Biochemist: The target is an Hsp20/alpha crystallin family protein from Betaproteobacteria: MARLMDDQPMMRIDLKEDDKQFVVTAELPGVNKEDIKVSIEGNQVSLSAEVKREKEEKDGERVLRSERYHGRVARTLLLDDSVDQAKSKARYENGVLELTLPKAQQGVSKLLEIA

The starting binder is a nanobody: QVQLVESGGGLVQAGDSLRLSCAASGRTSSIYAMGWFRQALGKEREFVAVIRWRKGRTYYTDSVKGRFTISRDNAKNTVYLQMNSLKPEDTAVYYCARMRPGVFYADYPESDVEYWGQGTQVTVSS

Structure prediction before any mutation:
């Protein structure tokens, strides 16, 4: 029972990183892109989506088995670097969300000028 | 063999401070992140804090923000948890954790733990 994951299913994610950016790929089948939310705060990336129930059955149909999840799915990631939110991009296609997350530029120390 | 040894637990009064330490051995050149979890009697083990090893970024569960500080000493392969303004609700067994390399998933943090310590009891009396 406990191993059946009775709660919401875990969103499956791949993460890639290079010197300039992270790329996050998330499996989100059966979701309208308008129901996907991505928020970025520093190094924290929160993904959520609503998997909506389809319309009622057609005449003559009876539901014999239903195993698909309907409801909210979410994951929150802590990355090693802060993300430049303004330059970040998201694309959803074929049930897969792809986030391109450029790393934020590190602050540059500047000497205070004395008049 | 990866081993995690906690120390610093004990009995204190509400409002007191306590500092936990956890020394890691085995494969220490590849530590990605270390953290602390806790389990109160009769409750599920919960995430407390994590620190990313190279860059020192930290993340805390909401109930300890502002009171607890996680830190590390890379040379000693040791992670610390400074616990200030302790409350009876902080009473728990505190576990050191070495996190699996990669991303930390704040919503399912136990799935990211690769190695656990044996735990140290912290008891906060009112």

Where do they meet?

Structural biologist: Every structure and binding effect here is a computed prediction, and none is an experimental finding. Numbering runs sequentially along each chain, with no antibody scheme. The binder's CDR3 lies along a target strand running from Arg75 to Leu78, where binder Phe104 and Ala106 form backbone hydrogen bonds with target Leu78 and Thr76. Binder CDR1 and CDR2 meet the acidic target loop around Asp80. Each mutant is compared with the template, meaning the best design so far.

Biochemist: Does the p.Tyr59Gln mutant hold on to the target more tightly?

Structural biologist: Seemingly not; its predicted grip loosens. Tyr59, in CDR2, rests against target Leu78, and with glutamine the complex cannot be placed reliably. A flexible, polar amide is probably a poorer cover for leucine than an aromatic ring. Tyr59 stays.

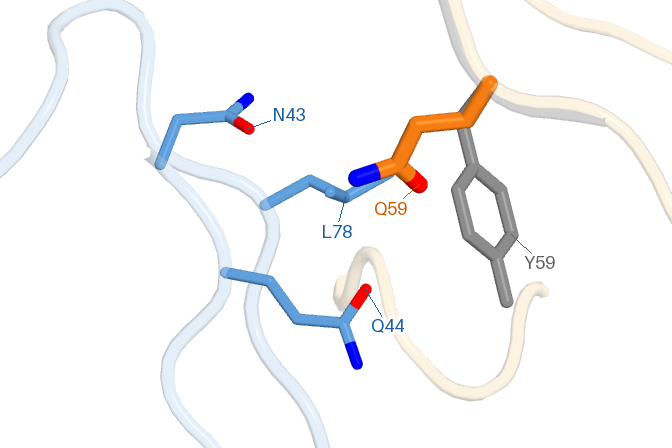
The p.Tyr59Gln mutant is laid onto the template's pose, with the old side chain gray, the new one orange, and target Asn43, Gln44 and Leu78 blue. Each close-up shows one of several predicted models, with close polar atoms joined by dashes; the text counts only contacts that most of the models share.

Biochemist: Describe the change in predicted affinity resulting from p.Val103Ala.

Structural biologist: Predicted affinity falls. Val103, in CDR3, sits against the hydrophobic target residues Leu15 and Leu77. The mutant has no dependable pose, but alanine's lone methyl presumably leaves too much of that patch uncovered. The template is unchanged.

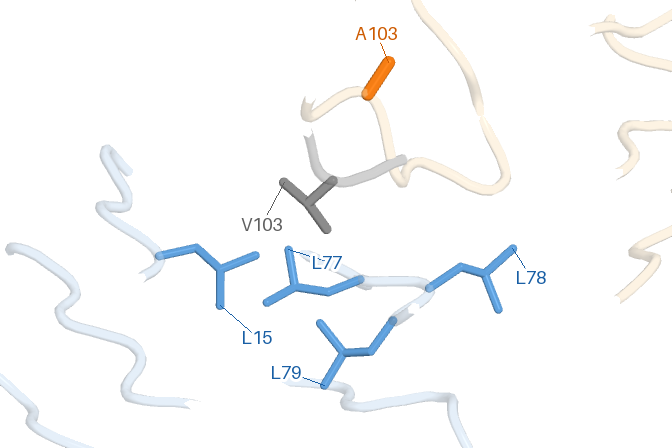
The p.Val103Ala mutant is laid onto the template's pose beside target Leu15, Leu77, Leu78 and Leu79.

Biochemist: Will the target be bound less tightly after p.Pro109Tyr?

Structural biologist: No, more tightly, according to the prediction. Pro109 in CDR3 has no consistent target contact, whereas tyrosine lies against target Arg75, and aromatic rings suit arginine's flat, charged end. The pose also shifts. Binder Asp112 gains a salt bridge to Arg75, and binder Asp107 a backbone hydrogen bond to it. In CDR2, Lys55 trades its salt bridge with target Asp81 for packing against Asp80, and Arg57 eases away from target Asn43. The gain may reflect that whole rearrangement. This becomes the template.

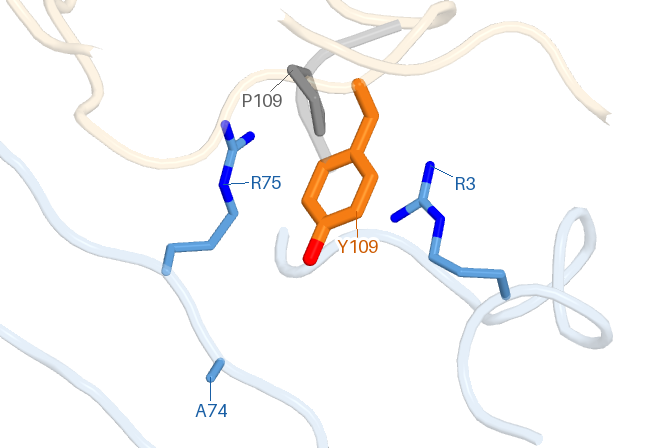
The p.Pro109Tyr site is shown with the old binder laid onto the new pose, near target Arg3, Ala74 and Arg75.

Biochemist: Might p.Tyr108Asp make this a weaker binder?

Structural biologist: Yes, a much weaker one in the prediction, with no trustworthy pose. Tyr108 in CDR3 only grazes target Arg75 in this template, so its contacts don't explain so large a loss. An acid near an arginine sounds attractive, but the ring may be supporting the loop's shape. Tyr108 remains.

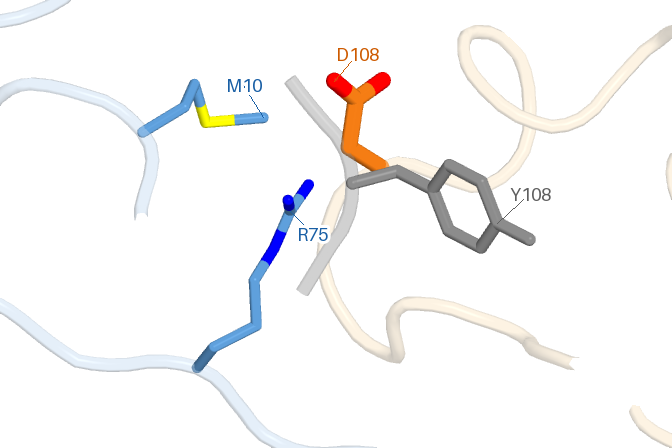
The p.Tyr108Asp site is shown with target Met10 and Arg75.

Biochemist: Does p.Asp112Gln give a tighter hold?

Structural biologist: Seemingly not; the modelled grip loosens sharply. Asp112 in CDR3 forms a salt bridge with target Arg75, and the mutant yields no reliable arrangement. Glutamine is both neutral and longer, so either the lost charge or the added length could be responsible. The template keeps its aspartate.

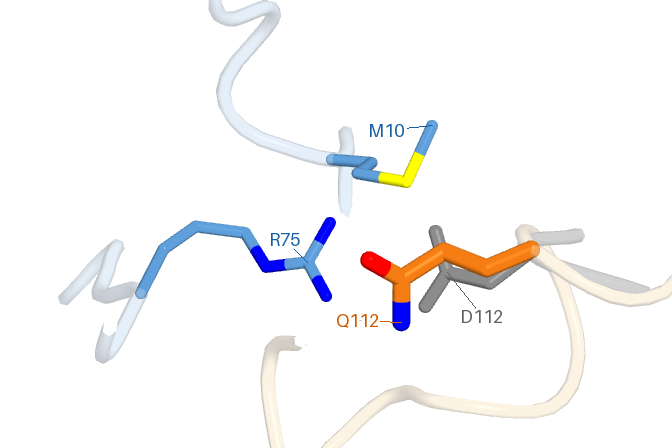
The p.Asp112Gln mutant is laid onto the template's pose near target Met10 and Arg75.

Biochemist: How does predicted affinity change with p.Phe104Leu?

Structural biologist: Predicted affinity rises. Leucine keeps both interactions that phenylalanine makes at this CDR3 position: the backbone hydrogen bond with target Leu78 and packing against the same residue. The contacts therefore don't explain the gain, though a smaller hydrophobic side chain may fit more comfortably beside the paired backbones. Leu104 joins Tyr109 in the template.

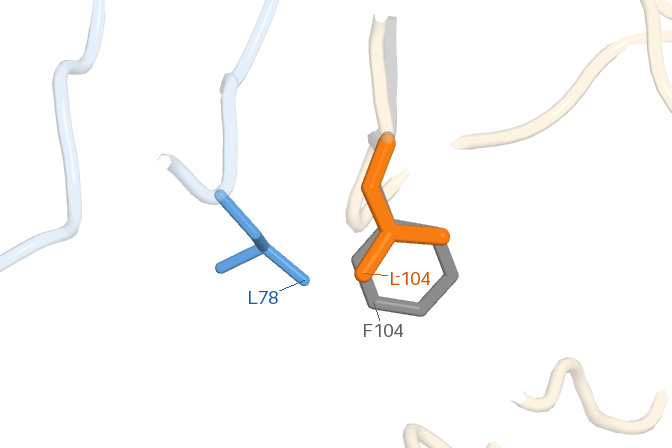
The p.Phe104Leu site is shown with target Leu78.

Biochemist: Will the target be held less tightly after p.Tyr108Gln?

Structural biologist: Yes, less tightly, the model suggests. Tyrosine's light touch on target Arg75 gives way to no consistent contact. Next door, binder Asp107 loses its packing and salt bridge with Arg75, plus a hydrogen bond to the backbone of target Thr76. Binder Tyr59 gains a hydrogen bond to target Asn43, apparently too little to compensate. This hints that Tyr108 helps position its neighbor, and it stays.

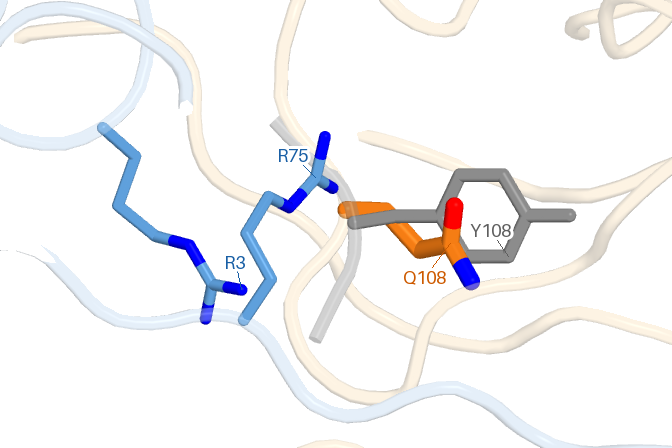
The p.Tyr108Gln site is shown with target Arg3 and Arg75.

Biochemist: I wonder whether p.Asp112Asn makes it a weaker binder.

Structural biologist: Yes, it is predicted to be far weaker, and no credible pose emerges. Asparagine is nearly the size and shape of aspartate but cannot form the salt bridge with target Arg75. Together with the glutamine result, that points to the negative charge as what matters. Asp112 is retained.

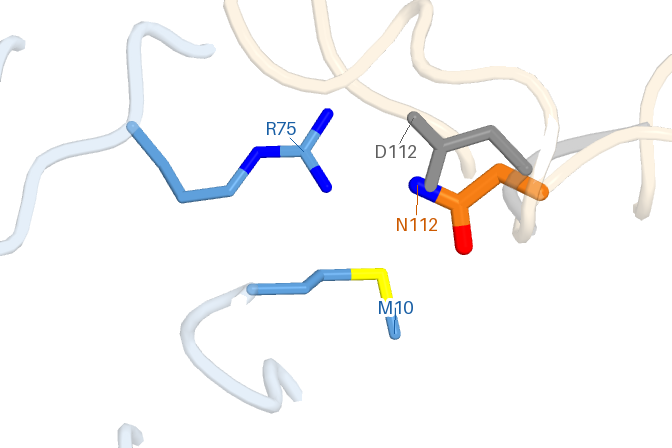
The p.Asp112Asn mutant is laid onto the template's pose near target Met10 and Arg75.

Biochemist: Does the p.Arg57Val mutant grip more tightly?

Structural biologist: Seemingly not; its predicted grip stays similar. In this template, Arg57 of CDR2 only brushes target Asn43, Leu79 and Asp80. Valine just skims Asn43, while binder Tyr109 picks up a contact with target Met5. The arginine's length and charge appear to contribute little here. With no clear gain, the template keeps Arg57.

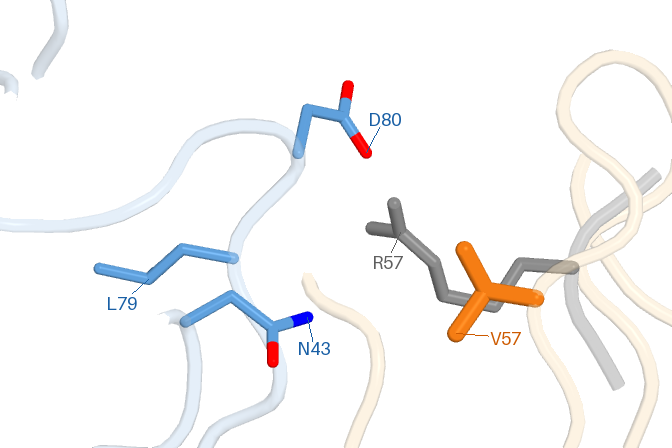
The p.Arg57Val site is shown with target Asn43, Leu79 and Asp80.

Biochemist: Describe what p.Tyr108Leu does to predicted affinity.

Structural biologist: Predicted affinity falls steeply, and the binder's placement becomes uncertain. Tyrosine's slight contact with target Arg75 again can't account for that. Acidic, neutral polar and aliphatic replacements all fare worse, so hydrophobicity alone seems insufficient. I infer that the tyrosine helps organize CDR3, and the template keeps it.

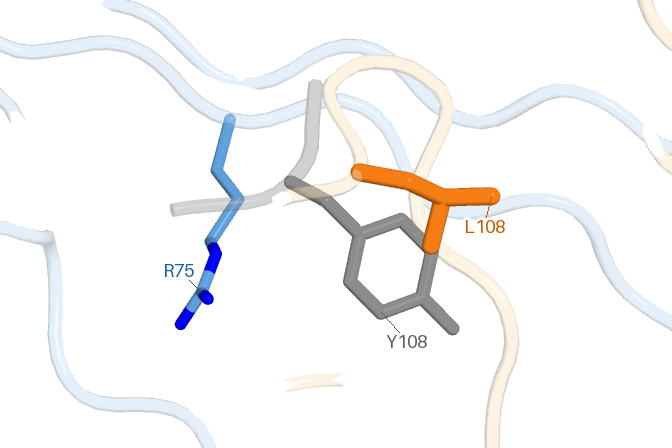
The p.Tyr108Leu site is shown with target Arg75.

Biochemist: Will the target be bound less tightly with p.Arg52Ser?

Structural biologist: Yes, less tightly, by prediction. Arg52 in CDR2 makes a salt bridge with target Asp80, which the short, neutral serine hardly reaches. Binder Arg54 forms a salt bridge with Asp80 instead, but apparently isn't a full substitute. Where the positive charge comes from seems to matter, and Arg52 stays.

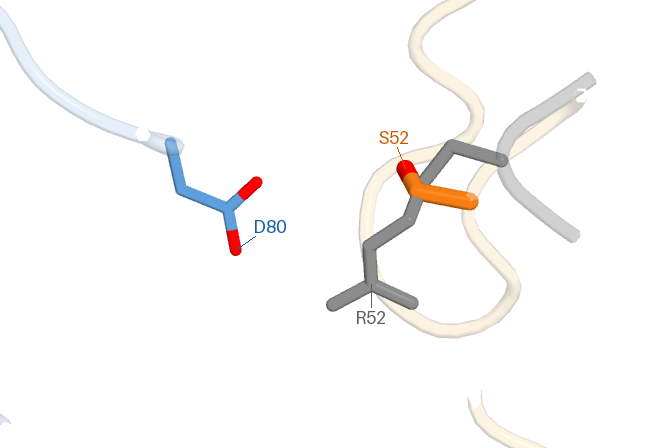
The p.Arg52Ser site is shown with target Asp80.

Biochemist: Could you tell me whether p.Val103Pro weakens binding?

Structural biologist: Yes, it gives a weaker binder in the model. Proline still meets target Leu15 and Leu77, as valine does, but binder Asp107 loses its packing against target Arg75 and Thr76. Proline restricts the backbone, which may disturb how the loop lies farther along the strand. The mutation is not carried forward.

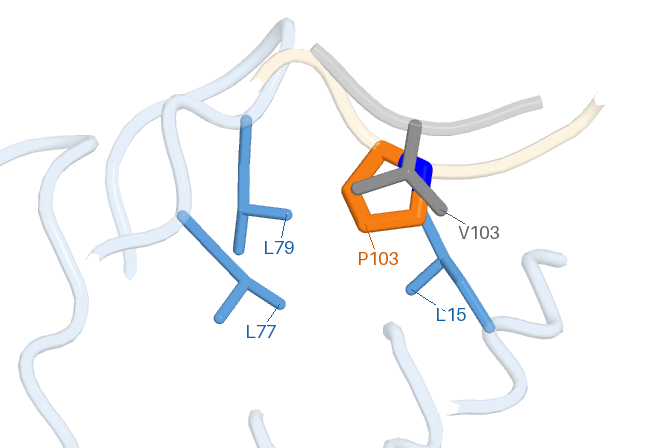
The p.Val103Pro site is shown with target Leu15, Leu77 and Leu79.

Biochemist: Does the p.Val103Ile mutant hold the target more tightly?

Structural biologist: Seemingly yes; its predicted grip tightens. Isoleucine keeps valine's contacts with target Leu15 and Leu77 and also reaches target Ile13. Binder Asp107 gains a hydrogen bond to target Thr76 as well. The extra carbon probably fills the hydrophobic patch better, while valine's branched shape is preserved without proline's constraint. Ile103 enters the template.

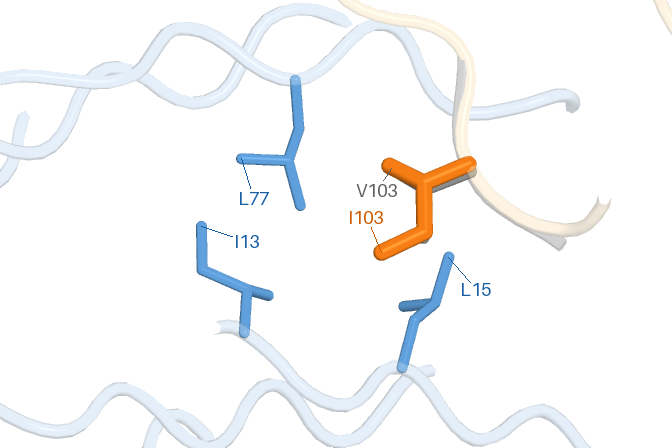
The p.Val103Ile site is shown with target Ile13, Leu15 and Leu77.

Biochemist: What change in predicted affinity follows p.Ala106Gly?

Structural biologist: Predicted affinity drops heavily. Ala106 in CDR3 pairs its backbone with target Thr76 and nestles against Thr76 and Leu78. The mutant has no convincing pose. Glycine could in principle make the same hydrogen bond, so the likely costs are the missing methyl and a floppier backbone. Ala106 stays.

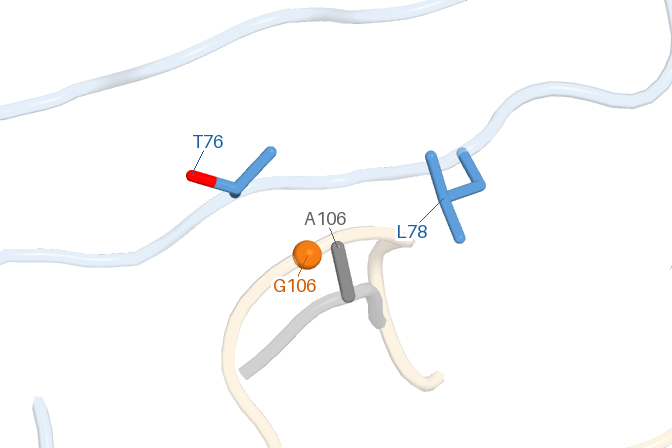
The p.Ala106Gly mutant is laid onto the template's pose beside target Thr76 and Leu78.

Biochemist: Will the target be bound less tightly after p.Leu104Trp?

Structural biologist: Yes, much less tightly, as modelled. Leu104 packs against target Leu78 and hydrogen bonds to its backbone, whereas tryptophan leaves the complex without a reliable pose. Leucine does better here than phenylalanine and much better than tryptophan, suggesting that bulk interferes with the backbone pairing. Leu104 is kept.

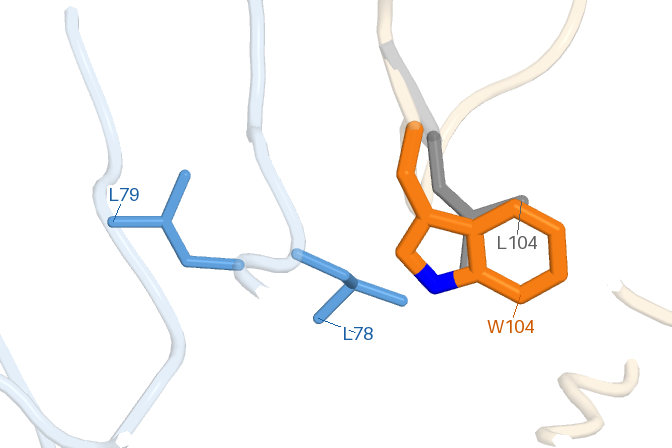
The p.Leu104Trp site is shown with target Leu78 and Leu79.

Biochemist: Which design comes out best overall?

Structural biologist: The one carrying p.Val103Ile, p.Phe104Leu and p.Pro109Tyr, all in CDR3. Its predicted binding is far better than that of the starting nanobody, though its modelled interface is only moderately certain.

Its sequence is: QVQLVESGGGLVQAGDSLRLSCAASGRTSSIYAMGWFRQALGKEREFVAVIRWRKGRTYYTDSVKGRFTISRDNAKNTVYLQMNSLKPEDTAVYYCARMRPGILYADYYESDVEYWGQGTQVTVSS

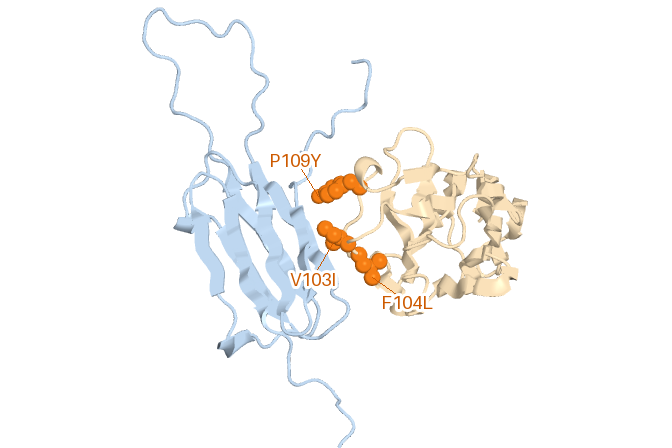
The whole final complex is shown with the target pale blue, the binder pale orange, and side chains that differ from the start as orange spheres.

Biochemist: So what does this target want from a binder?

Structural biologist: The predictions favor a CDR3 that pairs its backbone with target Thr76 and Leu78, using a compact hydrophobic leucine at binder position 104 and alanine at 106. They favor isoleucine at 103 to cover target Ile13, Leu15 and Leu77, and tyrosine at 59 against target Leu78.

Target Arg75 is best surrounded by acids and aromatic rings: binder Asp107 and Asp112 supply salt bridges, while Tyr105 and Tyr109 supply packing, although 105 and 107 are untested by mutation. Binder Tyr108 seems needed despite its slight contact. Target Asp80 favors arginine at binder position 52, while 57 tolerates valine.

The predictions argue against shrinking 103 or putting proline there, bulky rings at 104, glycine at 106, replacing the tyrosines at 59 and 108, and removing the charge at 52 or 112.